Scientist: An aspartate in a loop of the target draws a cluster of nanobody side chains around it. The target is the S4 domain-containing protein YaaA from a Bacillota bacterium.

Target sequence: MSKEVKNIIIHTDYITLGQLLKFADVVMEGGEAKAYLASSKILVNGIEENRRGKKIRSGDTIELPEMVIQISHQ

Starting nanobody: QVQLQESGGGLVQAGGSLRLSCAASGSLSGDYRIGWYRQAPGKQRELLASITDGGFIKYADSVKDRFTISRDNAKNTVYLQINSLKPEDTAVYYCNSKLLISGSSIKEYWGQGTQVTVSS

Modelled complex:
Amino acid sequence: MSKEVKNIIIHTDYITLGQLLKFADVVMEGGEAKAYLASSKILVNGIEENRRGKKIRSGDTIELPEMVIQISHQ
Amino acid sequence: QVQLQESGGGLVQAGGSLRLSCAASGSLSGDYRIGWYRQAPGKQRELLASITDGGFIKYADSVKDRFTISRDNAKNTVYLQINSLKPEDTAVYYCNSKLLISGSSIKEYWGQGTQVTVSS
């Protein structure tokens, strides 16, 4: 099955990967973000990423096991 | 500060519907997400649906065919239409907001909850 692609618009210069997971309701708490990243294959622009603090900016694409998130700036 | 007030809960027969309202007041601007959660006794709180200021919507798989989230920006109110209700939907339903304060900081607010009770 192809993954659902969803667009998230932000007004800030960036969102960290951990906060993006919380903001998109992939996890409920920041501590869950660390565990989620440790147990899942996450790609940022096609490159594997496991750091909660990775800065995500407009134009970035984040592939999760369950969905693809595309980031836009307002 | 954001204040959230849920309404629209109550007692309903199985198969019925309710529309829950989450009225937001205070400083709700910028990047934010309003979500609906529920918690039944002895269970963990679970996400049902959420909507961002930019229109990104997410549903839990368990409810995506029966629940619909919508927003009325003029009233600063987010709605959850809950249809085809079953006794297992009985829970306290909570409204939540997440505000992206900076790229590394989210401020979170919860409402008091509204009880939904579904009788067979």

With each chain numbered sequentially, how do they meet?

Colleague: The structures and the effects of mutations are all computed predictions, judged at the interface, and none is measured. That aspartate is the target's Asp25. Nearby, its helical Gln19, Lys22 and Phe23 face the nanobody's CDR3 loop, while CDR1 reaches His11 and CDR2 meets the strand carrying Lys6 and Ile8.

Scientist: What happens with Ser50Tyr and Phe56Leu in CDR2? Ser50 hydrogen-bonds to the target's Asp25, and Phe56 rests against its Lys6 and Ile8.

Colleague: The mutant is predicted to bind far worse, and no reliable pose emerges. Tyrosine may crowd Asp25 while leucine covers less of the strand, but their effects can't be separated here.

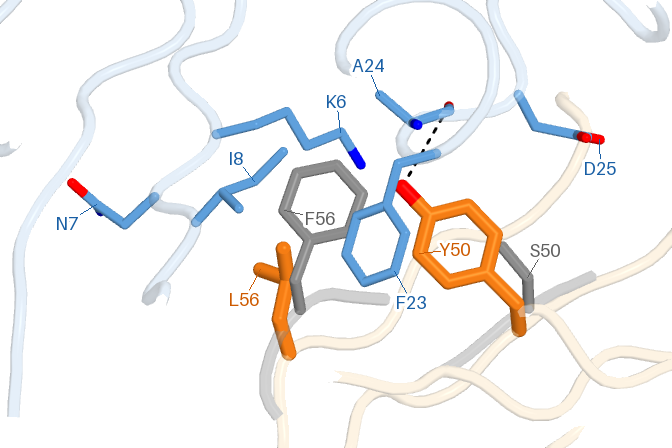
Phe56Leu and Ser50Tyr near the target's Lys6, Ile8 and Asp25, with old side chains gray, new ones orange and target residues blue. Here and below, any dashes link polar atoms that lie close in one sampled model; the text follows the consensus of the predictions, so the two can differ.

Scientist: And Gly30Lys with Ser104Thr? In CDR1, Gly30 grazes the target's His11; in CDR3, the Ser104 backbone hydrogen-bonds to its Gln19.

Colleague: This pair is predicted to bind better and becomes the working design. Lys30 lies against His11, and Thr104 keeps the backbone bond while reaching the target's Tyr14. Both add contact surface, so either could be responsible.

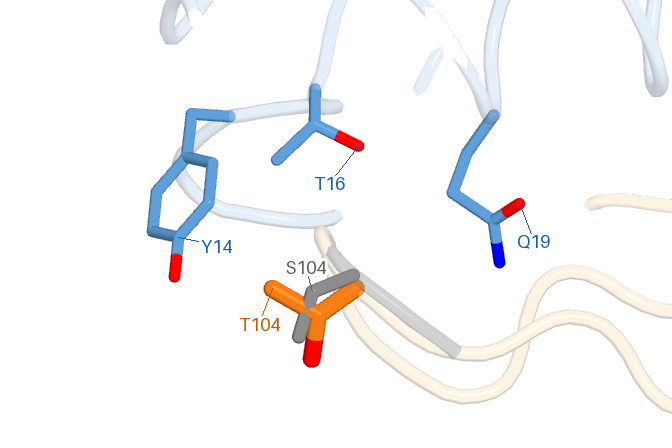
Ser104Thr beside the target's Tyr14, Thr16 and Gln19.

Scientist: What about Arg33Glu and Lys58Glu? Arg33 in CDR1 forms a salt bridge with the target's Asp25, touches Phe23 and Ala24, and bonds to the Phe23 backbone. Lys58 in CDR2 lies against Asp25, bonding to its backbone.

Colleague: Predicted binding is much worse. The pose changes, with Glu33 bonding to the target's Gln19 and Glu58 pairing with its Arg52. Placing acids around Asp25 probably repels it.

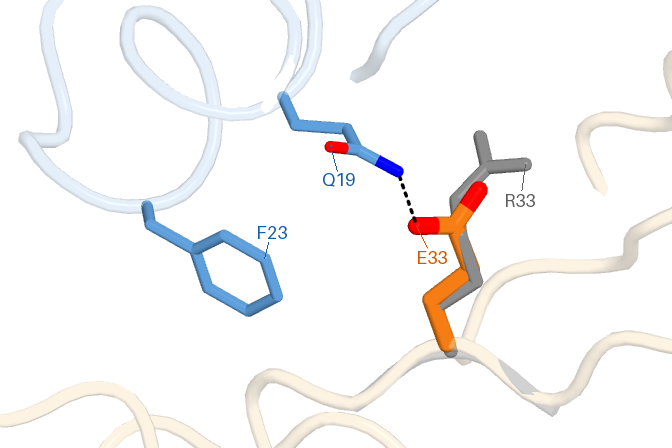
Arg33Glu with the target's Gln19 and Phe23, the old binder overlaid on the new pose.

Scientist: Suppose we combine Lys30Gly, Arg33Lys and Ser102Asp. Lys30 touches the target's His11, Arg33 engages Phe23 through Asp25, and Ser102 in CDR3 just brushes Thr12.

Colleague: That mutant is expected to bind far worse, with no trustworthy pose. Keeping a positive charge at position 33 doesn't secure this combination, and the contacts can't identify the culprit.

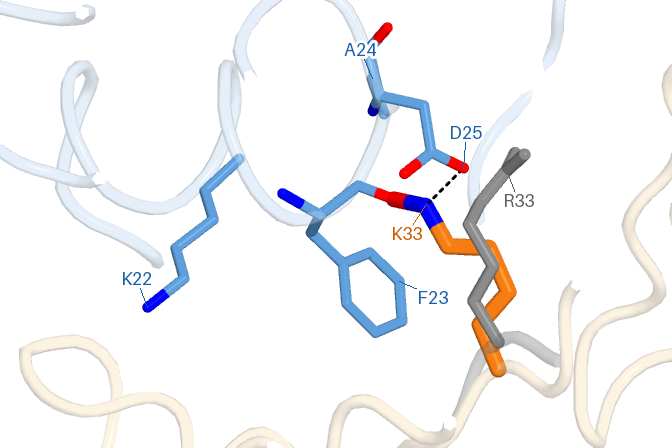
Arg33Lys near the target's Lys22, Phe23, Ala24 and Asp25.

Scientist: How about Arg33Val, Thr52Ser and Glu108Thr? Arg33 has its salt bridge to Asp25, Thr52 in CDR2 has no stable contact, and Glu108 in CDR3 sits near the target's Glu29.

Colleague: Together they are predicted to bind better, giving a new working design. Val33 rests on the target's Phe23, Ser52 stays unengaged, and Thr108 grazes Lys22. Nonpolar packing or relief of repulsion from Glu29 could explain it. Either way, the Arg33 salt bridge is dispensable in this combination.

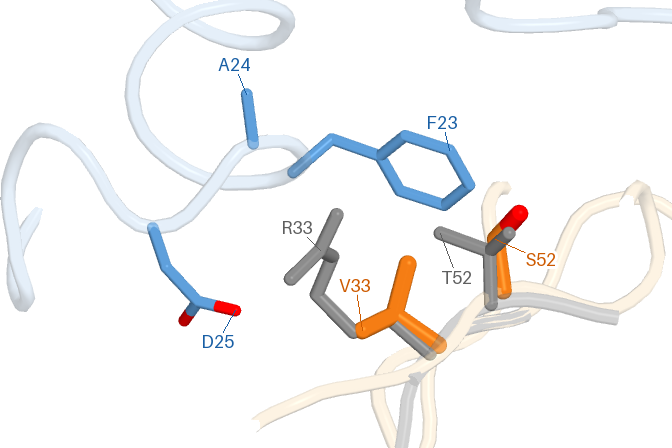
Arg33Val and Thr52Ser near the target's Phe23, Ala24 and Asp25.

Scientist: Take Asp31Lys, Ser50Gly and Ile57Pro. Asp31 in CDR1 touches the target's Ile10 and His11, bonding to the histidine's side chain and backbone. Ser50 bonds to Asp25, and the Ile57 backbone in CDR2 to Lys6.

Colleague: The prediction is for much worse binding. Lys31 meets the target's terminal Gln74 instead, while Gly50 and Pro57 only skim Asp25 and Glu4. The nanobody's Leu100 gains a hold on His11, but Phe56 leaves Ile8 and Ala24. Proline lacks a backbone NH, and losing hydrogen bonds at all these positions may loosen the interface.

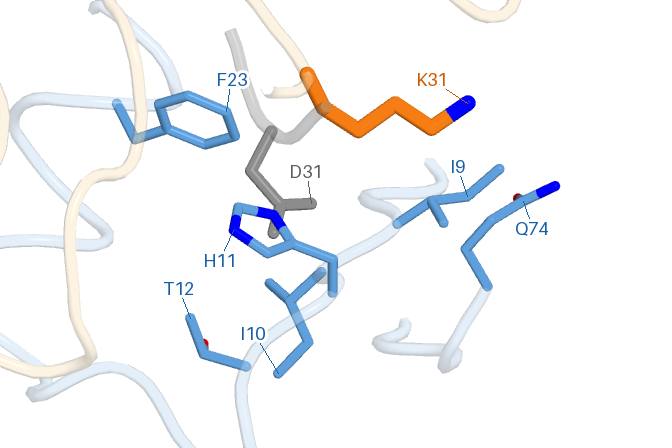
Asp31Lys with the target's Ile10, His11 and Gln74.

Scientist: What does Asp53Asn do? This CDR2 residue has no persistent contact with the target.

Colleague: It is predicted to bind better and joins the working design. Asn53 has no persistent contact either, though the nanobody's Asp31 now touches the target's Phe23. Removing a negative charge might help the neighbouring loop settle, but no direct contact explains the gain.

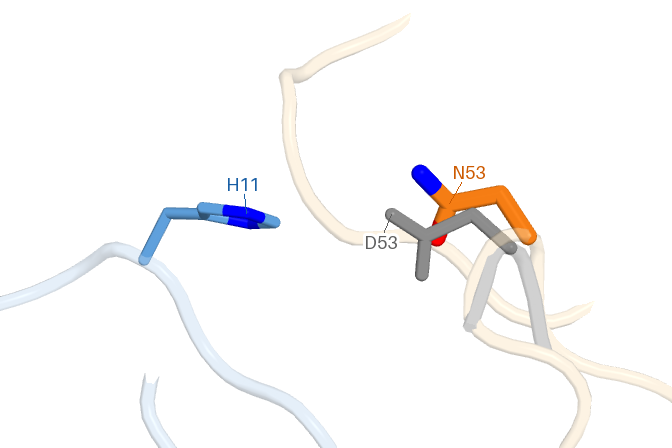
Asp53Asn with the target's His11.

Scientist: And Lys30Ser with Phe56Val? Lys30 leans on the target's His11, and Phe56 now spans Lys6, Ile8 and Ala24.

Colleague: Modelled binding is far worse. Ser30 still touches His11, but Val56 retains only Lys6, and Asp31 loses Phe23. Valine seems too short to span the patch, although the serine may contribute.

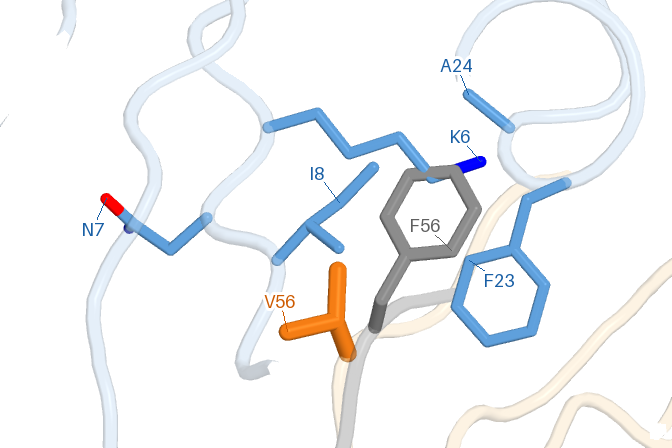
Phe56Val near the target's Lys6, Ile8 and Ala24.

Scientist: Consider Lys30Phe, Asp31Phe and Gly103Ala. Lys30 and Asp31 meet the target's His11, with Asp31 also touching Ile10 and Phe23. Gly103 in CDR3 bonds backbone to backbone with Thr16.

Colleague: This mutant is predicted to bind much worse. Ala103 keeps that bond and touches Tyr14, but neither phenylalanine finds a lasting contact. Asn53 and Leu100 gain contacts, while CDR2 loses others with the target's Lys6, Ala24 and Asp25. Phenylalanine cannot replace the aspartate's hydrogen bonds, which may be part of the cost.

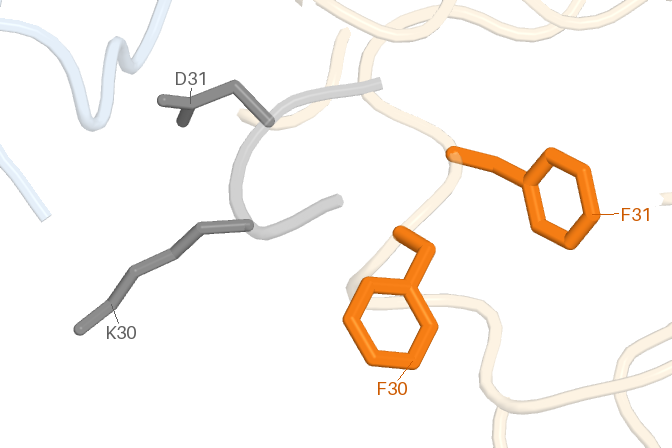
Asp31Phe and Lys30Phe, with the old binder overlaid on the new pose.

Scientist: What about Ile57Leu, where the backbone bonds to the target's Lys6?

Colleague: Predicted binding is about the same, so the working design keeps isoleucine. Leu57 makes the same bond, which presumably depends little on side-chain branching.

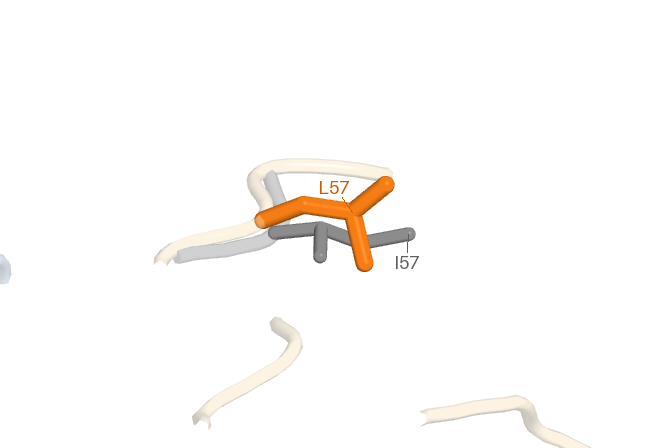
The nanobody's Ile57Leu mutation.

Scientist: How do Lys58Tyr and Leu100His fare? Lys58 holds the target's Asp25 backbone, and Leu100 in CDR3 nestles among Ile10, Thr12, Ile15 and Phe23.

Colleague: They are predicted to bind far worse, and the model finds no convincing pose. Polar histidine may suit that largely hydrophobic patch poorly, and tyrosine removes a positive charge near Asp25. Either could matter.

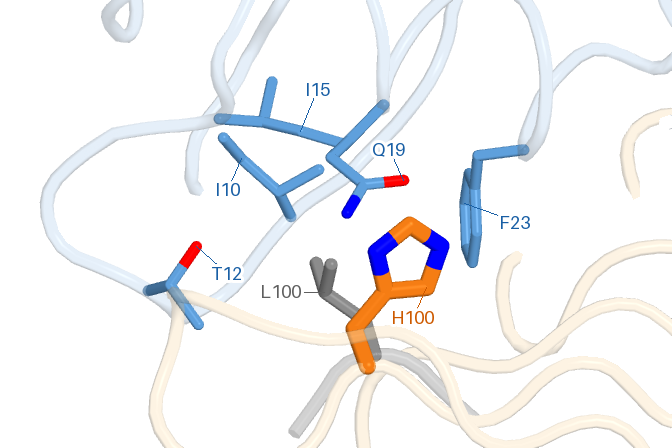
Leu100His among the target's Ile10, Thr12, Ile15 and Phe23, with the mutant overlaid on the earlier pose.

Scientist: And Lys30Gly, Phe56Gln and Lys58Asn? The old residues touch, respectively, the target's His11, its Lys6, Ile8 and Ala24 patch, and its Asp25.

Colleague: Much worse binding is expected. Gly30 loses its contact, Gln56 shifts to the target's Asn7, and Asn58 to Lys6. Ile57 also loses its backbone bond, and Asp31 leaves Phe23. CDR2 appears to slip when both its ring and its lysine go.

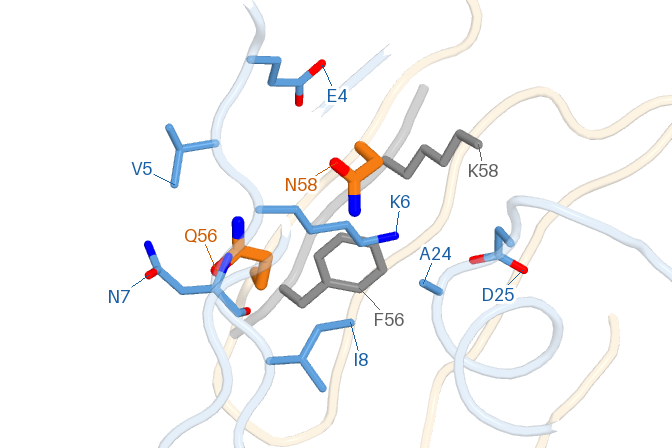
Phe56Gln and Lys58Asn near the target's Lys6, Asn7, Ile8 and Asp25.

Scientist: In CDR3, what about Lys98Tyr, Gly103Gln and Ile106Gln? Lys98 pairs with the target's Asp25 and bonds to the Lys22 backbone. Gly103 bonds to Thr16, and Ile106 covers Gln19, Lys22 and Phe23.

Colleague: The mutant is predicted to bind far worse and has no dependable pose. It gives up a salt bridge, a flexible glycine and a hydrophobic side chain at once, so the blame can't be assigned.

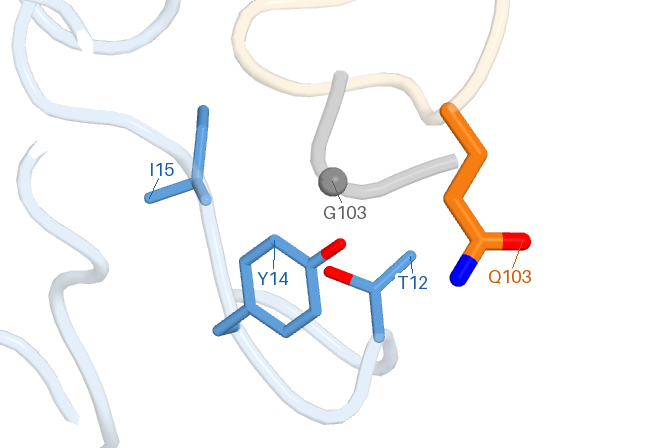
Gly103Gln near the target's Thr12, Tyr14 and Ile15, with the mutant overlaid on the earlier pose.

Scientist: Does Thr104Val matter? Thr104 touches the target's Tyr14, and its backbone bonds to Gln19.

Colleague: Valine is predicted to bind worse. It keeps both contacts, so they don't explain the drop. Since the shapes are similar, threonine's hydroxyl may help through solvation or loop conformation.

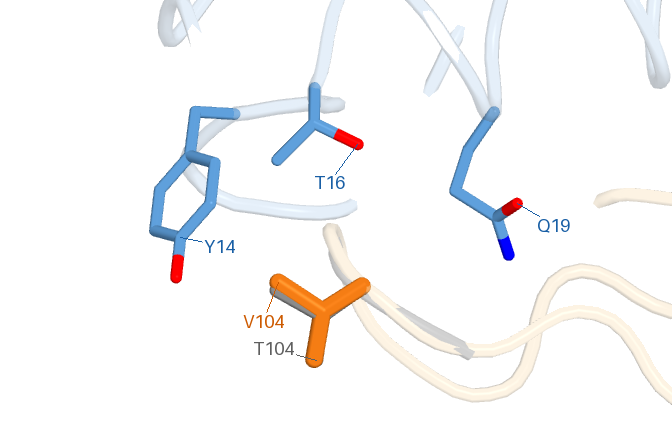
Thr104Val beside the target's Tyr14, Thr16 and Gln19.

Scientist: What about Phe56Ile alone, replacing the ring against the target's Lys6, Ile8 and Ala24?

Colleague: Binding comes out worse in the prediction. Ile56 moves to the target's Asn7 and Ile9, while Asp31 loses Phe23 and Lys58 stops packing against Asp25. Hydrophobicity alone seems insufficient here.

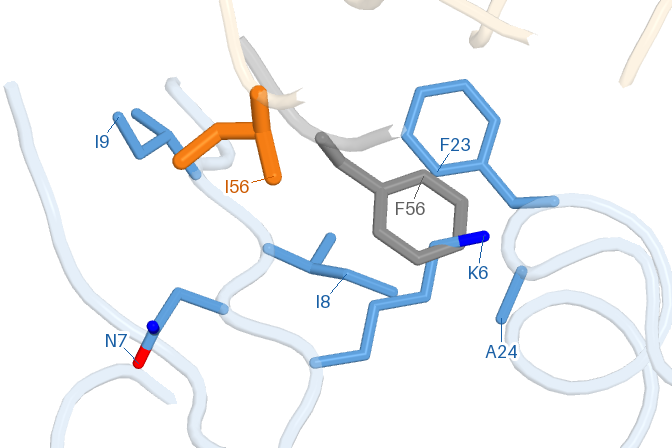
Phe56Ile with the target's Lys6 through Ile9 and Ala24.

Scientist: And Ser50Val, at the serine that hydrogen-bonds to the target's Asp25?

Colleague: Predicted binding is essentially unchanged, and serine stays. Val50 sits against Asp25, as does the framework's Tyr37, and Lys58 gains a bond to the target's Ala24 backbone. These may offset the missing hydroxyl.

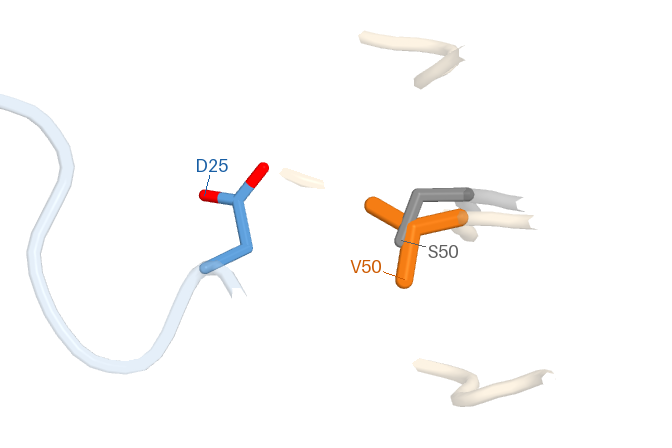
Ser50Val beside the target's Asp25.

Scientist: What does Ile57Val do to that position and its backbone bond with the target's Lys6?

Colleague: It is predicted to bind about as well, and the working design stands. The bond survives, as with leucine, suggesting that the backbone does the work here.

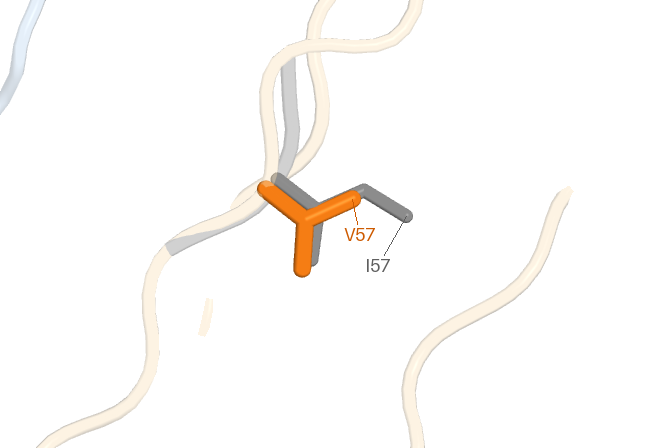
The nanobody's Ile57Val mutation.

Scientist: And Phe56Leu by itself, again replacing the contact with the target's Lys6, Ile8 and Ala24?

Colleague: This mutant is predicted to bind worse. Leu56 keeps Lys6 and Ile8 but misses Ala24, and Asp31 and Lys58 lose the same packing as with isoleucine. No replacement tried is seen to reach Ala24, so the ring's span may help seat the neighbouring residues.

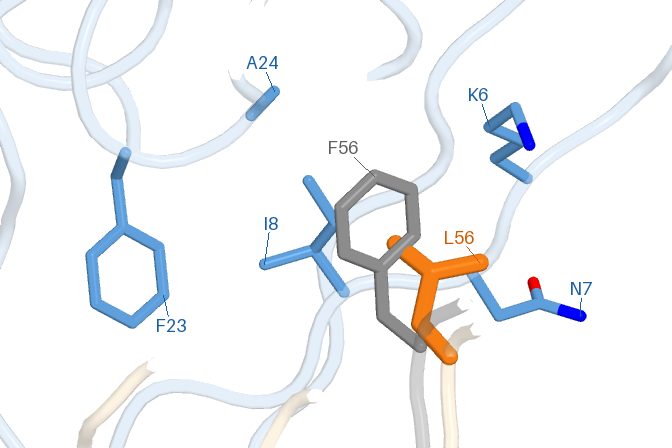
Phe56Leu near the target's Lys6, Ile8 and Ala24.

Scientist: Which design comes out best overall?

Colleague: The one carrying Gly30Lys, Arg33Val, Thr52Ser, Asp53Asn, Ser104Thr and Glu108Thr. It is predicted to bind far better than the start, with a confidently modelled interface.

Final nanobody: QVQLQESGGGLVQAGGSLRLSCAASGSLSKDYVIGWYRQAPGKQRELLASISNGGFIKYADSVKDRFTISRDNAKNTVYLQINSLKPEDTAVYYCNSKLLISGTSIKTYWGQGTQVTVSS

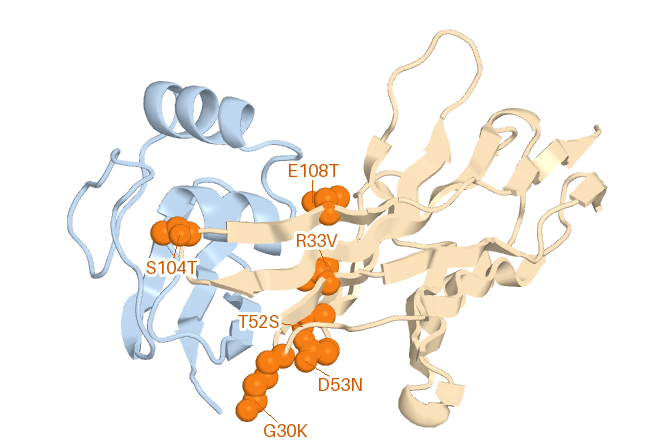
The final complex, with the target pale blue, the nanobody pale orange and side chains differing from the start as orange spheres.

Scientist: So what does this target want from a binder?

Colleague: The predictions favor hydrophobic side chains around the target's Phe23, supplied by Val33, Leu100 and Ile106, and basic or hydrogen-bonding partners for its Asp25, supplied by Lys98, Lys58 and Tyr37. They also favor Asp31 bonding to His11 and backbone bonds to Lys6, Thr16 and Gln19. Much of that rests on contacts and combined mutations.

Single mutations give clearer guidance: phenylalanine at the nanobody's position 56, threonine over valine at 104, and asparagine over aspartate at 53. Position 50 accepts serine or valine, and 57 accepts isoleucine, leucine or valine. The predictions argue against shrinking Phe56 and, more tentatively, against acids or added bulk beside the target's Asp25, proline at 57, and polar replacements for Leu100 or Ile106.